# Reading a minibinder interface on a universal stress protein

The target is a universal stress protein from Ferrimicrobium sp., or possibly one domain of it. Its site combines helical surface with neighbouring loops, one of them rich in glycine.

Target sequence: MRQGNKIGDPNMETSSFDKNGVVLVGYDGSEYAQEALDYAAQEAKLRGASVAIAIAWEIGGYDFGVTAGTLKTLSHAAEAILETGAAFMRDKYPDVAFQTHLLEGEPAYALIELAKEADMVVVGARGRGGFSALLLGSVSDQLIHHAEVPVLVVRH

Starting binder, a helical protein of 90 residues: SLMVKVFKAIYKKLSKEADEDPEIHPDVTQAMFIILSNRLKGILEQANEEDDLDEEDREEIIENLEDLIENIKILIEFLEEFAKYLEAQQ

Backbone model:
Amino acid sequence: MRQGNKIGDPNMETSSFDKNGVVLVGYDGSEYAQEALDYAAQEAKLRGASVAIAIAWEIGGYDFGVTAGTLKTLSHAAEAILETGAAFMRDKYPDVAFQTHLLEGEPAYALIELAKEADMVVVGARGRGGFSALLLGSVSDQLIHHAEVPVLVVRH
Amino acid sequence: SLMVKVFKAIYKKLSKEADEDPEIHPDVTQAMFIILSNRLKGILEQANEEDDLDEEDREEIIENLEDLIENIKILIEFLEEFAKYLEAQQ
């Protein structure tokens, strides 16, 4: 049974993750992100845990600011990208619960922060074709050096 | 190819919303720009890593730039359609 989807809430800091454990995966819609998700789902299934699928964007830092309308629009876009991961989960892992998340901030730091609430974090080594920097090689390097939980880097 | 398909799906969804409520066109434009800017920033950061890029890293950067260019073309299409929408209101 699927857990609820939570998208477009970048200021909600602590979501209560499933108390049976959570495998966090960085997701940008790329083929490498789907490989990372596949491994995260396998791990979650073995543990009896759920999967948290996260995309991250730096939303602030532009001169014209971010309006509520732009934030809502970004939430719709994140939903579309995350739906490719959600569809993969429903097709291949129908017995593994998952949630989707849009994080605001520098991708590595945003993922490291959310990972504190997870049992482990999974990312690809390459982010070819993705919609954020989340799976580019600099993010996996930052996770290895700074994450406070086990890190699985999925190489291709 | 997958990323172009995903961005086209985003484009279709947001364009429909903008056609139904033209006041959200600036919001859609800003959102698409933010998404593309995040990707460009990441590609540039990868290109500026500390040491020399190996051949595999260069090939990845080139592929990511090609995907980014295709997605920028989609943003351009959105802007062109919005301009036509405004012209048609005369």
């Amino acid at each position: 049974m699927r857990q609820g989807n939570k998208i477009g809430d970048p200021n909600m800091e602590t979501s209560s993750f499933d108390k049976n454990g959570v495998v966090l995966v960085g997701y940008d819609g790329s083929e490498y992100a789907q490989e990372a998700l596949d491994y995260a789902a396998q791990e979650a299934k073995l543990r009896g845990a759920s999967v948290a699928i996260a995309i991250a964007w730096e939303i602030g830092g532009y001169d014209f600011g971010v309006t509520a309308g732009t934030l809502k629009t970004l939430s719709h876009a994140a939903e579309a990208i995350l739906e490719t991961g959600a569809a993969f989960m429903r097709d291949k892992y129908p017995d593994v619960a998952f949630q989707t998340h849009l994080l605001e901030g520098e991708p590595a730091y945003a993922l490291i922060e959310l990972a504190k609430e997870a049992d482990m974090v999974v990312v690809g080594a390459r982010g070819r074709g993705g919609f954020s920097a989340l799976l580019l090689g600099s993010v996996s390097d930052q996770l290895i050096h700074h994450a406070e939980v086990p890190v699985l880097v999925v190489r291709h | 190819s997958l990323m172009v398909k995903v961005f086209k799906a985003i484009y279709k969804k947001l364009s429909k919303e903008a056609d139904e409520d033209p006041e959200i066109h600036p919001d859609v434009t800003q959102a698409m720009f933010i998404i593309l800017s995040n990707r460009l920033k990441g590609i540039l950061e990868q290109a500026n890593e500390e040491d020399d890029l190996d051949e595999e890293d260069r090939e990845e950067i080139i592929e990511n730039l090609e995907d980014l260019i295709e997605n920028i073309k989609i943003l351009i299409e959105f802007l062109e359609e919005f301009a036509k929408y405004l012209e048609a209101q005369q």

All structures and outcomes here come from a computer model, not from experiments. Each design makes substitutions in the best binder so far and is compared with it.

## Design 1

Binder Val6 and Phe7 rest on target Phe131, Asp27 hydrogen-bonds to target Thr67, and Phe33 meets target Phe64. What does Val6→Phe/Phe7→Met/Asp27→Leu/Phe33→Leu do?

Prediction: Affinity decreases sharply in the model, which finds no reliable pose. Reshaped hydrophobic packing and a lost polar group could both contribute.

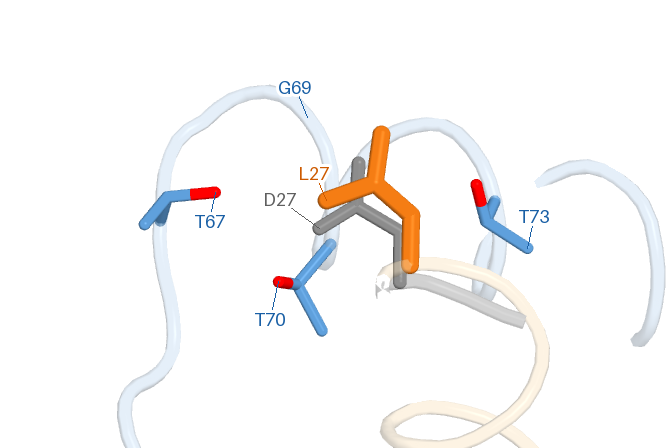
Asp27→Leu near target Thr67, Gly69, Thr70 and Thr73, with the old side chain gray, the new one orange and target residues blue. Dashes in these pictures mark polar contacts in a single prediction; a bond that most other predictions lack is treated as absent in the text.

## Design 2

Phe7→Val/Asp27→Asn/Gly42→Pro/Gln46→Glu alters the contacts with target Phe131 and Thr67, plus two residues grazing target Leu136. How does it fare?

Prediction: It is far less likely to bind, by the model, and its placement is uncertain. Proline may disrupt helix 2, and valine offers Phe131 less surface.

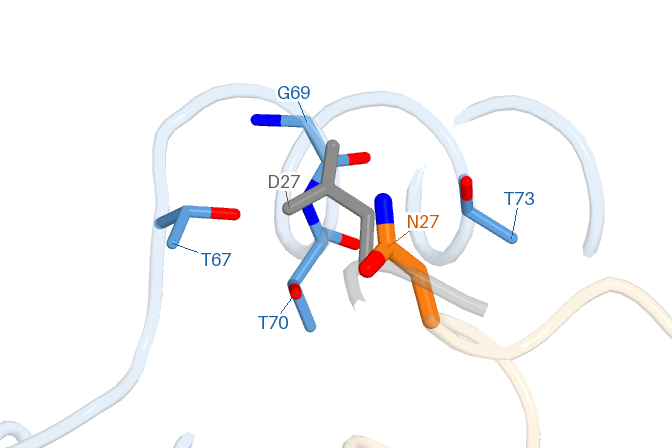
Asp27→Asn beside target Thr67, Gly69, Thr70 and Thr73.

## Design 3

Binder Gln46 brushes target Leu136, and Glu63 lies against target Arg128. What follows from Gln46→Leu/Glu63→Lys?

Prediction: Modelled affinity is essentially unchanged. Leu46 packs against target Leu134, while Lys63 has no steady partner and binder Glu17 loses its hydrogen bond to target His76. Gains and losses may cancel; the starting binder stays.

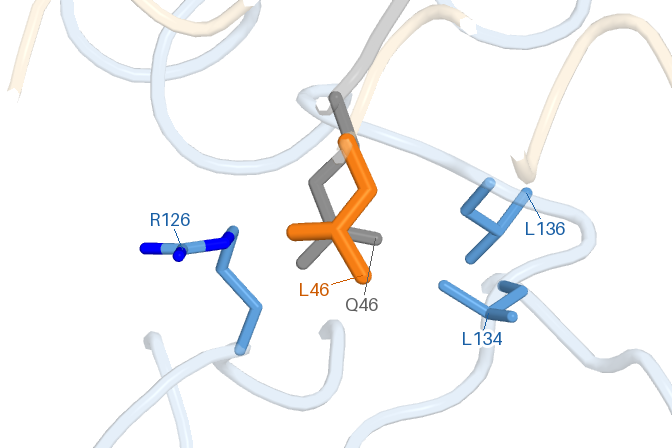
Gln46→Leu with target Arg126, Leu134 and Leu136.

## Design 4

Binder Met3 and Phe7 contact target Phe131, Glu17 bonds to target His76, and Ile34 meets target Ile59 and Leu74. What about Met3→Trp/Phe7→Tyr/Glu17→Val/Ile34→Pro?

Prediction: A large decrease in predicted affinity leaves no dependable pose. Proline within the contacting helix is one suspect, but the substitutions cannot be separated.

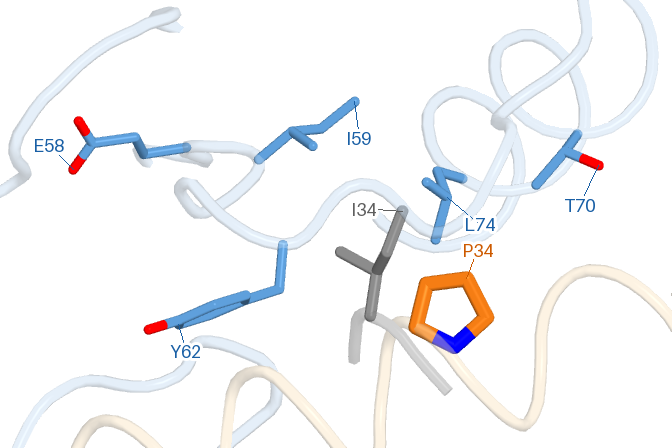
Ile34→Pro among target Ile59, Tyr62, Thr70 and Leu74.

## Design 5

Binder Leu2 skims target Gly29 and Glu31; Asn38 packs on target Trp57 and bonds to the Glu58 backbone. What is the effect of Leu2→Val/Asn38→Lys?

Prediction: Predicted affinity decreases. Both new residues make only glancing contacts, and binder Lys41 loses its salt bridge to target Glu58. In this pose, loosening the hold on Glu58 may be the cost.

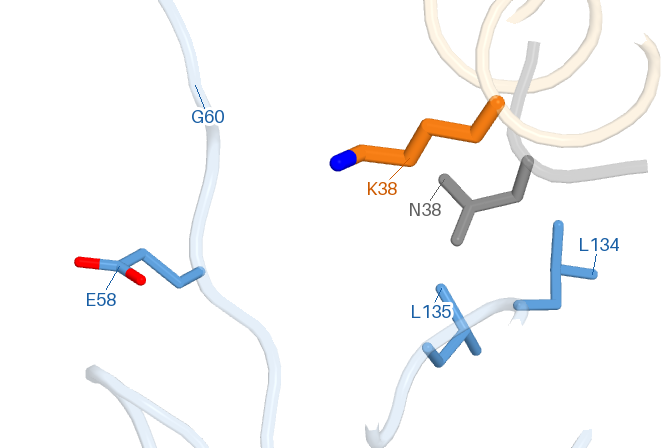
Asn38→Lys near target Glu58, Leu134 and Leu135, with the old binder overlaid on the new pose.

## Design 6

Beside Asn38 and its bond to target Glu58, binder Arg39 packs on target Gly130 and bonds to the Ser132 backbone. How does Asn38→Val/Arg39→Thr compare?

Prediction: The model rates it less likely to bind. The pose shifts, both backbone bonds disappear, and the replacements merely graze target Leu134. These shorter side chains probably lack the reach or polar groups needed.

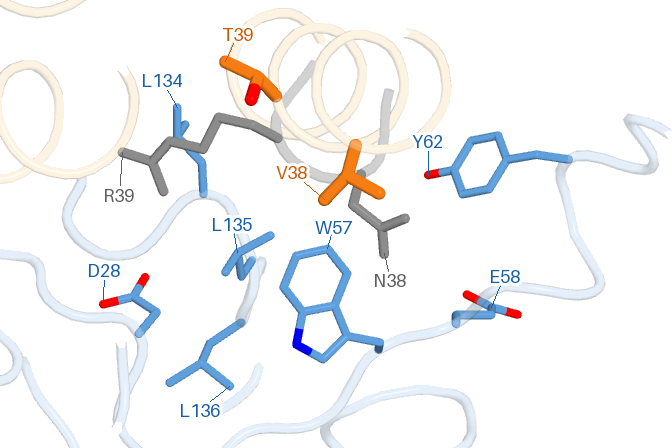
Asn38→Val/Arg39→Thr near target Trp57, Glu58, Leu134 and Leu135.

## Design 7

Binder Ile10 packs on target Ala77, Ala80 and Ile81, and Ile34 on target Leu74. Ile43 grazes target Leu136, and Glu60 pairs with target Arg126. What does Ile10→Trp/Ile34→Gln/Ile43→Gly/Glu60→Tyr bring?

Prediction: Computed affinity decreases steeply, with no convincing pose. Tryptophan may crowd the target helix, glutamine puts a polar group against hydrophobic surface, and glycine may weaken helix 2.

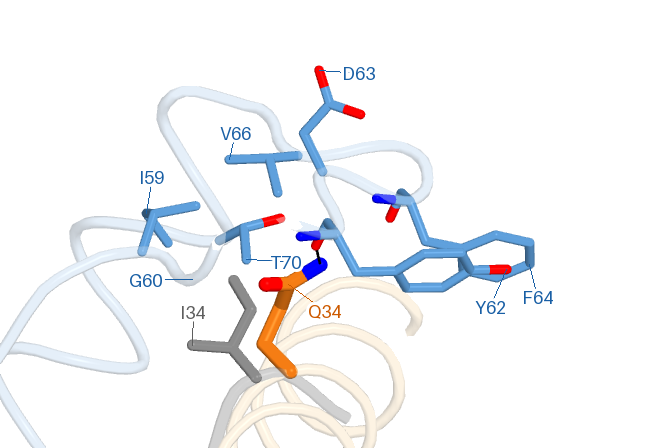
Ile34→Gln near target Ile59, Tyr62, Phe64 and Thr70.

## Design 8

Binder Asp27 bonds to target Thr67, and Asn64 to the backbone of target Gly129. What happens with Asp27→Asn/Asn64→Gly?

Prediction: Predicted affinity increases, making this the best design so far. Asn27 bonds to target Thr70 instead, and Gly64 has no steady contact. The binder shifts away from target Trp57 and Glu58, gaining packing on Gly29, His76 and Ala80, which may explain the benefit. Design 2 also had Asn27, so its loss probably arose elsewhere.

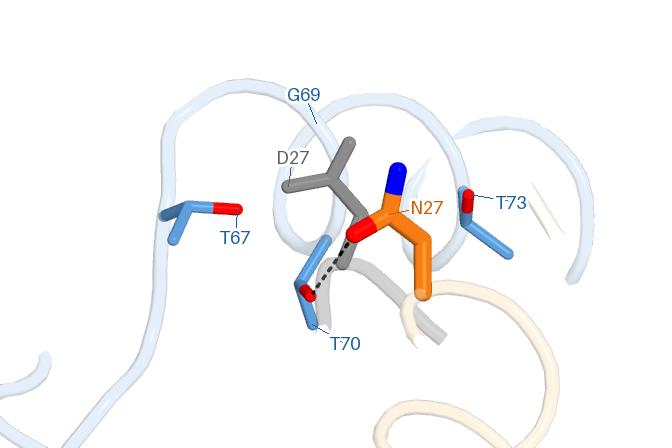
Asp27→Asn with target Thr67, Gly69, Thr70 and Thr73.

## Design 9

Binder Phe7 meets target Phe131, and Ala31 sits against target Thr73 and Leu74; Asn38 and Glu45 hardly reach the target. How does Phe7→Met/Ala31→Arg/Asn38→Arg/Glu45→Lys perform?

Prediction: By the model, it is much less likely to bind, and no trustworthy pose emerges. Arginine probably cannot fit where alanine did, though Phe7 changes too.

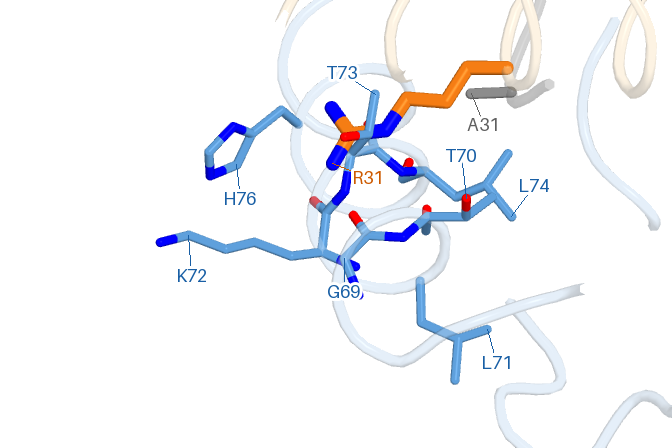
Ala31→Arg near target Thr70, Thr73 and Leu74, with the variant overlaid on the earlier pose.

## Design 10

Binder Ala9 lightly touches target Ala80 and Thr84, while Gln46 now packs on target Arg128. Where does Ala9→Leu/Gln46→Asp lead?

Prediction: Modelled affinity decreases. Leu9 adds little contact, Asp46 meets target Arg126, and the shifted binder loses packing on target Ser30, Glu31 and Gln34. Aspartate may be too short to cover Arg128.

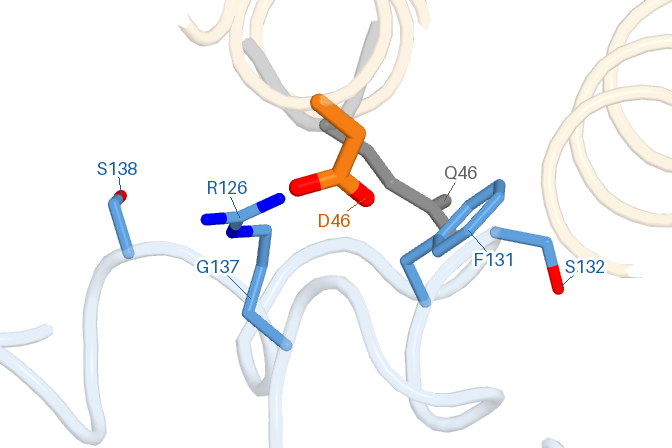
Gln46→Asp near target Arg126, Phe131 and Ser132, with the old binder overlaid on the new pose.

## Design 11

Binder Glu17 bonds to and packs on target His76; Leu36 just reaches target Phe131. What results from Glu17→Ser/Leu36→Ala?

Prediction: There is a large decrease in expected affinity. The pose moves, and neither replacement holds a contact. Serine is probably too short for His76, and losing leucine may loosen the binder's own packing.

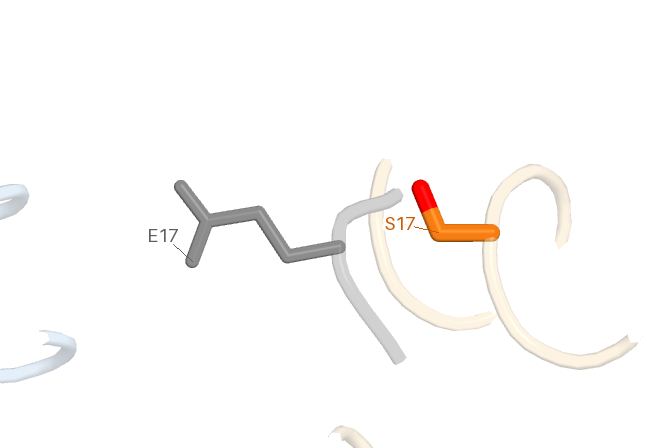
Glu17→Ser with the old binder overlaid on the new pose and no target residue near enough to draw.

## Design 12

Binder Ala9 skims target Ala80, and Ile34 packs on target Leu74. What does the model make of Ala9→Pro/Ile34→Val?

Prediction: It is far less likely to bind, by the model. Val34 keeps Leu74 and adds target Ile59, but the binder shifts and helix 1 loses packing on target Glu31, Gln34 and Thr84. Pro9 makes no steady contact and plausibly distorts that helix.

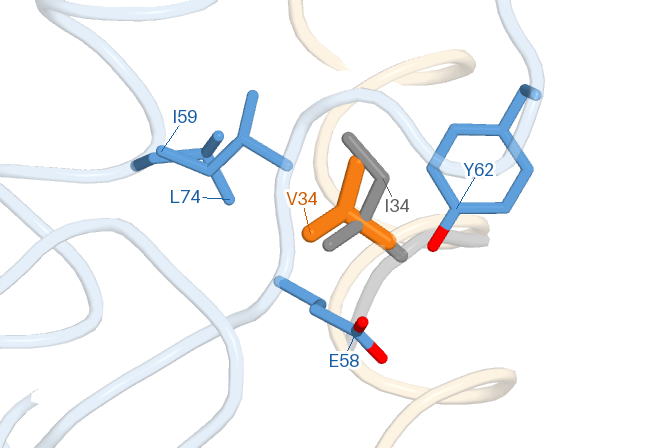
Ile34→Val near target Ile59, Tyr62 and Leu74, with the old binder overlaid on the new pose.

## Design 13

Binder Leu2 packs on target Glu31 and Gln34, and Gln30 bonds to target Thr70. How does Leu2→Val/Gln30→Glu fare?

Prediction: Computed affinity increases, and both substitutions carry forward. Glu30 keeps the Thr70 bond, Val2 touches only lightly, and binder Arg39 gains packing on target Gly129. A carboxylate may accept the threonine's hydrogen bond better, but the contacts do not settle the cause.

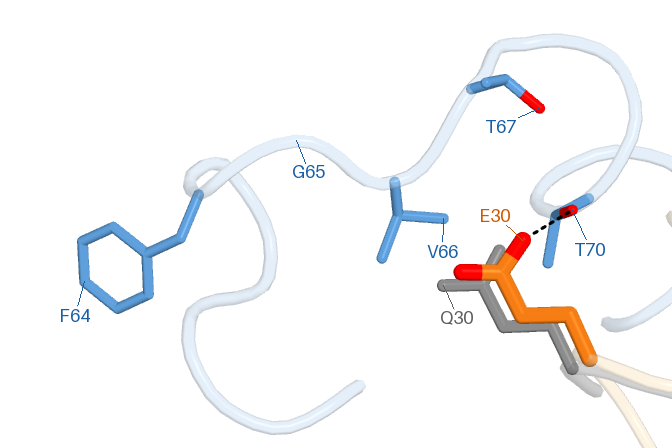
Gln30→Glu beside target Phe64, Val66, Thr67 and Thr70.

## Design 14

Binder Asn27 bonds to target Thr70 and packs on Gly69; Glu60 grazes target Tyr32. What changes with Asn27→Arg/Glu60→Asp?

Prediction: Predicted affinity decreases, although Asp60 and binder Glu56 gain salt bridges to target Arg128. Arg27 still meets Gly69 but loses the Thr70 bond, which may matter more than exposed charge pairs.

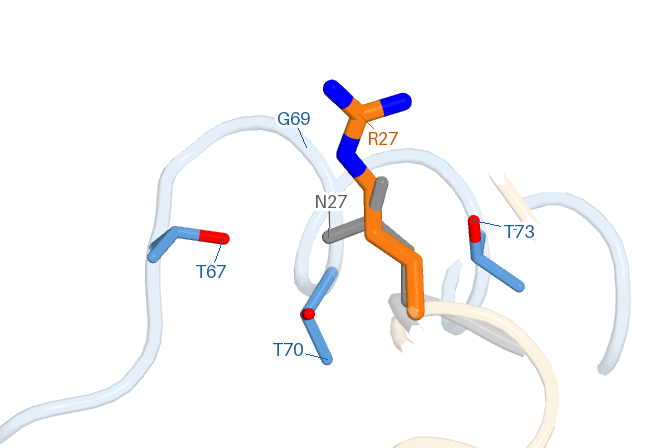
Asn27→Arg near target Thr67, Gly69, Thr70 and Thr73.

## Design 15

Binder Gln46 packs on target Arg128, and Glu49 forms a salt bridge with it. What does Gln46→Leu/Glu49→Ala do?

Prediction: Modelled affinity holds about level, and design 13 remains the best so far. Leu46 preserves the packing, while Ala49 loses contact. The bridge seems dispensable, unless leucine compensates for it.

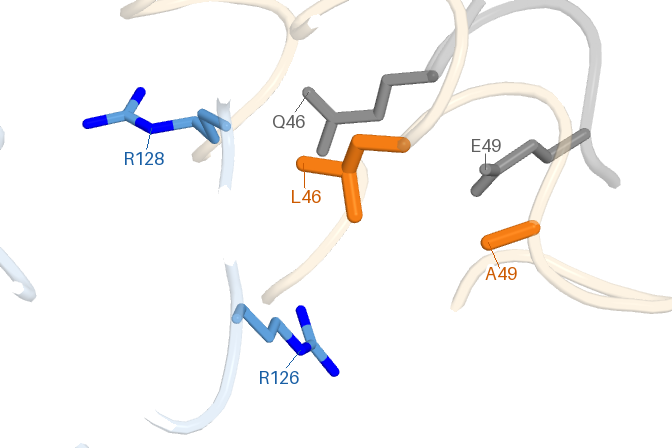
Gln46→Leu/Glu49→Ala with target Arg126 and Arg128.

## Design 16

Binder Leu14 packs on target Thr73 and His76, and Asn27 bonds to target Thr70. What comes of Leu14→Val/Asn27→Ile?

Prediction: The design is much less likely to bind, by the model, and lacks a reliable pose. Valine has less reach, and isoleucine's side chain cannot hydrogen-bond; either could be responsible.

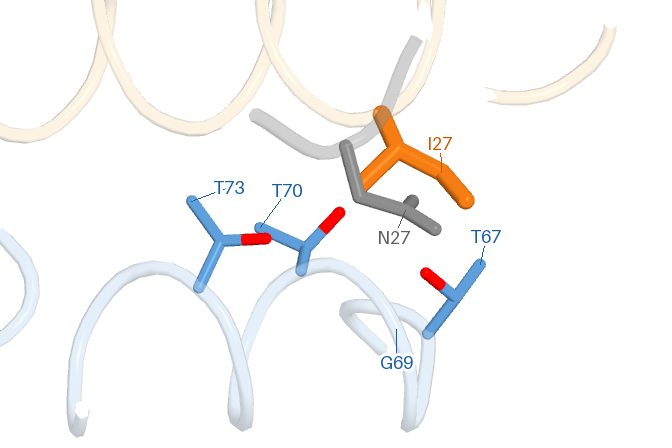
Asn27→Ile beside target Thr67, Gly69, Thr70 and Thr73.

## Design 17

Binder Val6 packs on target Gly29 and Phe131, and Gln46 on target Arg128; Asn38 and Glu63 have no steady partners. How does Val6→Thr/Asn38→Lys/Gln46→Leu/Glu63→Lys compare?

Prediction: Affinity increases in the model, and all four substitutions are kept. Thr6 retains valine's packing, adds target Ile81 and bonds to the Gly29 backbone. Leu46 stays on Arg128, and the lysines barely make contact. Threonine is a plausible contributor, though not tested alone. Unlike in design 5, replacing Asn38 here sacrifices no bond.

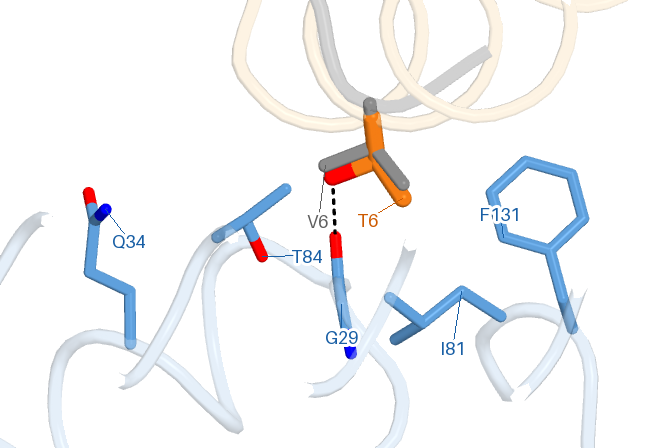
Val6→Thr among target Gly29, Gln34, Ile81, Thr84 and Phe131.

## Design 18

Binder Glu60 brushes target Tyr32, Gly127 and Arg128, and Asn71 grazes target Phe131. What follows from Glu60→Tyr/Asn71→Tyr?

Prediction: Expected affinity stays about the same, so neither is kept. Tyr60 packs on Tyr32, while Tyr71 finds no steady partner. Aromatic surface at this edge apparently adds little.

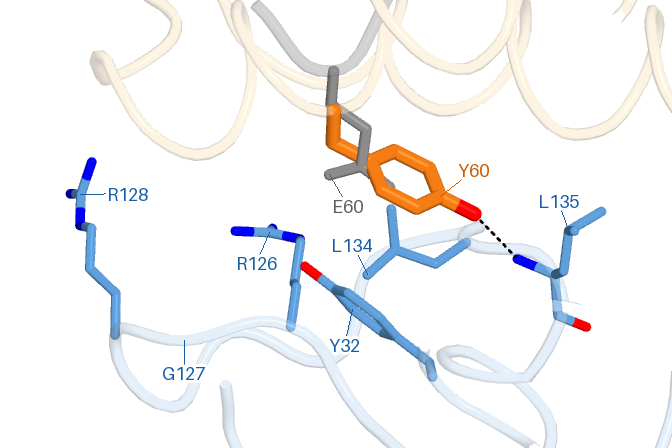
Glu60→Tyr near target Tyr32, Arg126, Gly127 and Arg128.

## What this target wants from a binder

Design 17 is the best overall, with a confidently modelled interface and far higher predicted affinity than the start. It carries Leu2→Val/Val6→Thr/Asp27→Asn/Gln30→Glu/Asn38→Lys/Gln46→Leu/Glu63→Lys/Asn64→Gly.

Final sequence: SVMVKTFKAIYKKLSKEADEDPEIHPNVTEAMFIILSKRLKGILELANEEDDLDEEDREEIIKGLEDLIENIKILIEFLEEFAKYLEAQQ

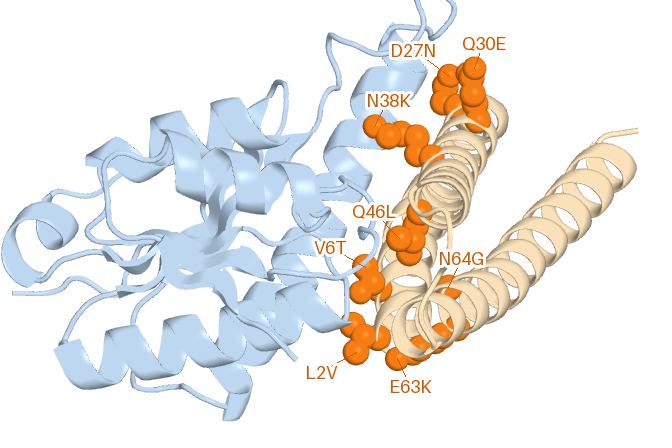
The final complex, with the target pale blue, the binder pale orange and side chains that differ from the start as orange spheres.

The predictions favor a hydrophobic centre. Binder Met3, Phe7, Ile10 and Ile35 gather around target Phe131, while Leu14, a small Ala31 and Ile34 cover target Thr73 and Leu74.

Around that centre, they favor polar side chains of the right reach: binder Thr6 for the target's Gly29 backbone, Glu17 for its His76, and Asn27 and Glu30 for its Thr70. In the target's loop, the Arg128 and Gly129 backbone bonds to binder Arg39, the Arg128 side chain supports binder Leu46, and Arg126 and Arg128 pair with binder Asp57.

The predictions disfavor helical prolines, bulky residues at binder positions 10 and 31, replacing Phe7, shortening Leu14, Glu17 or Arg39, and hydrophobic residues or arginine at 27. Extra peripheral salt bridges and aromatics bring no evident gain. Because every design combines substitutions, these preferences remain inferences.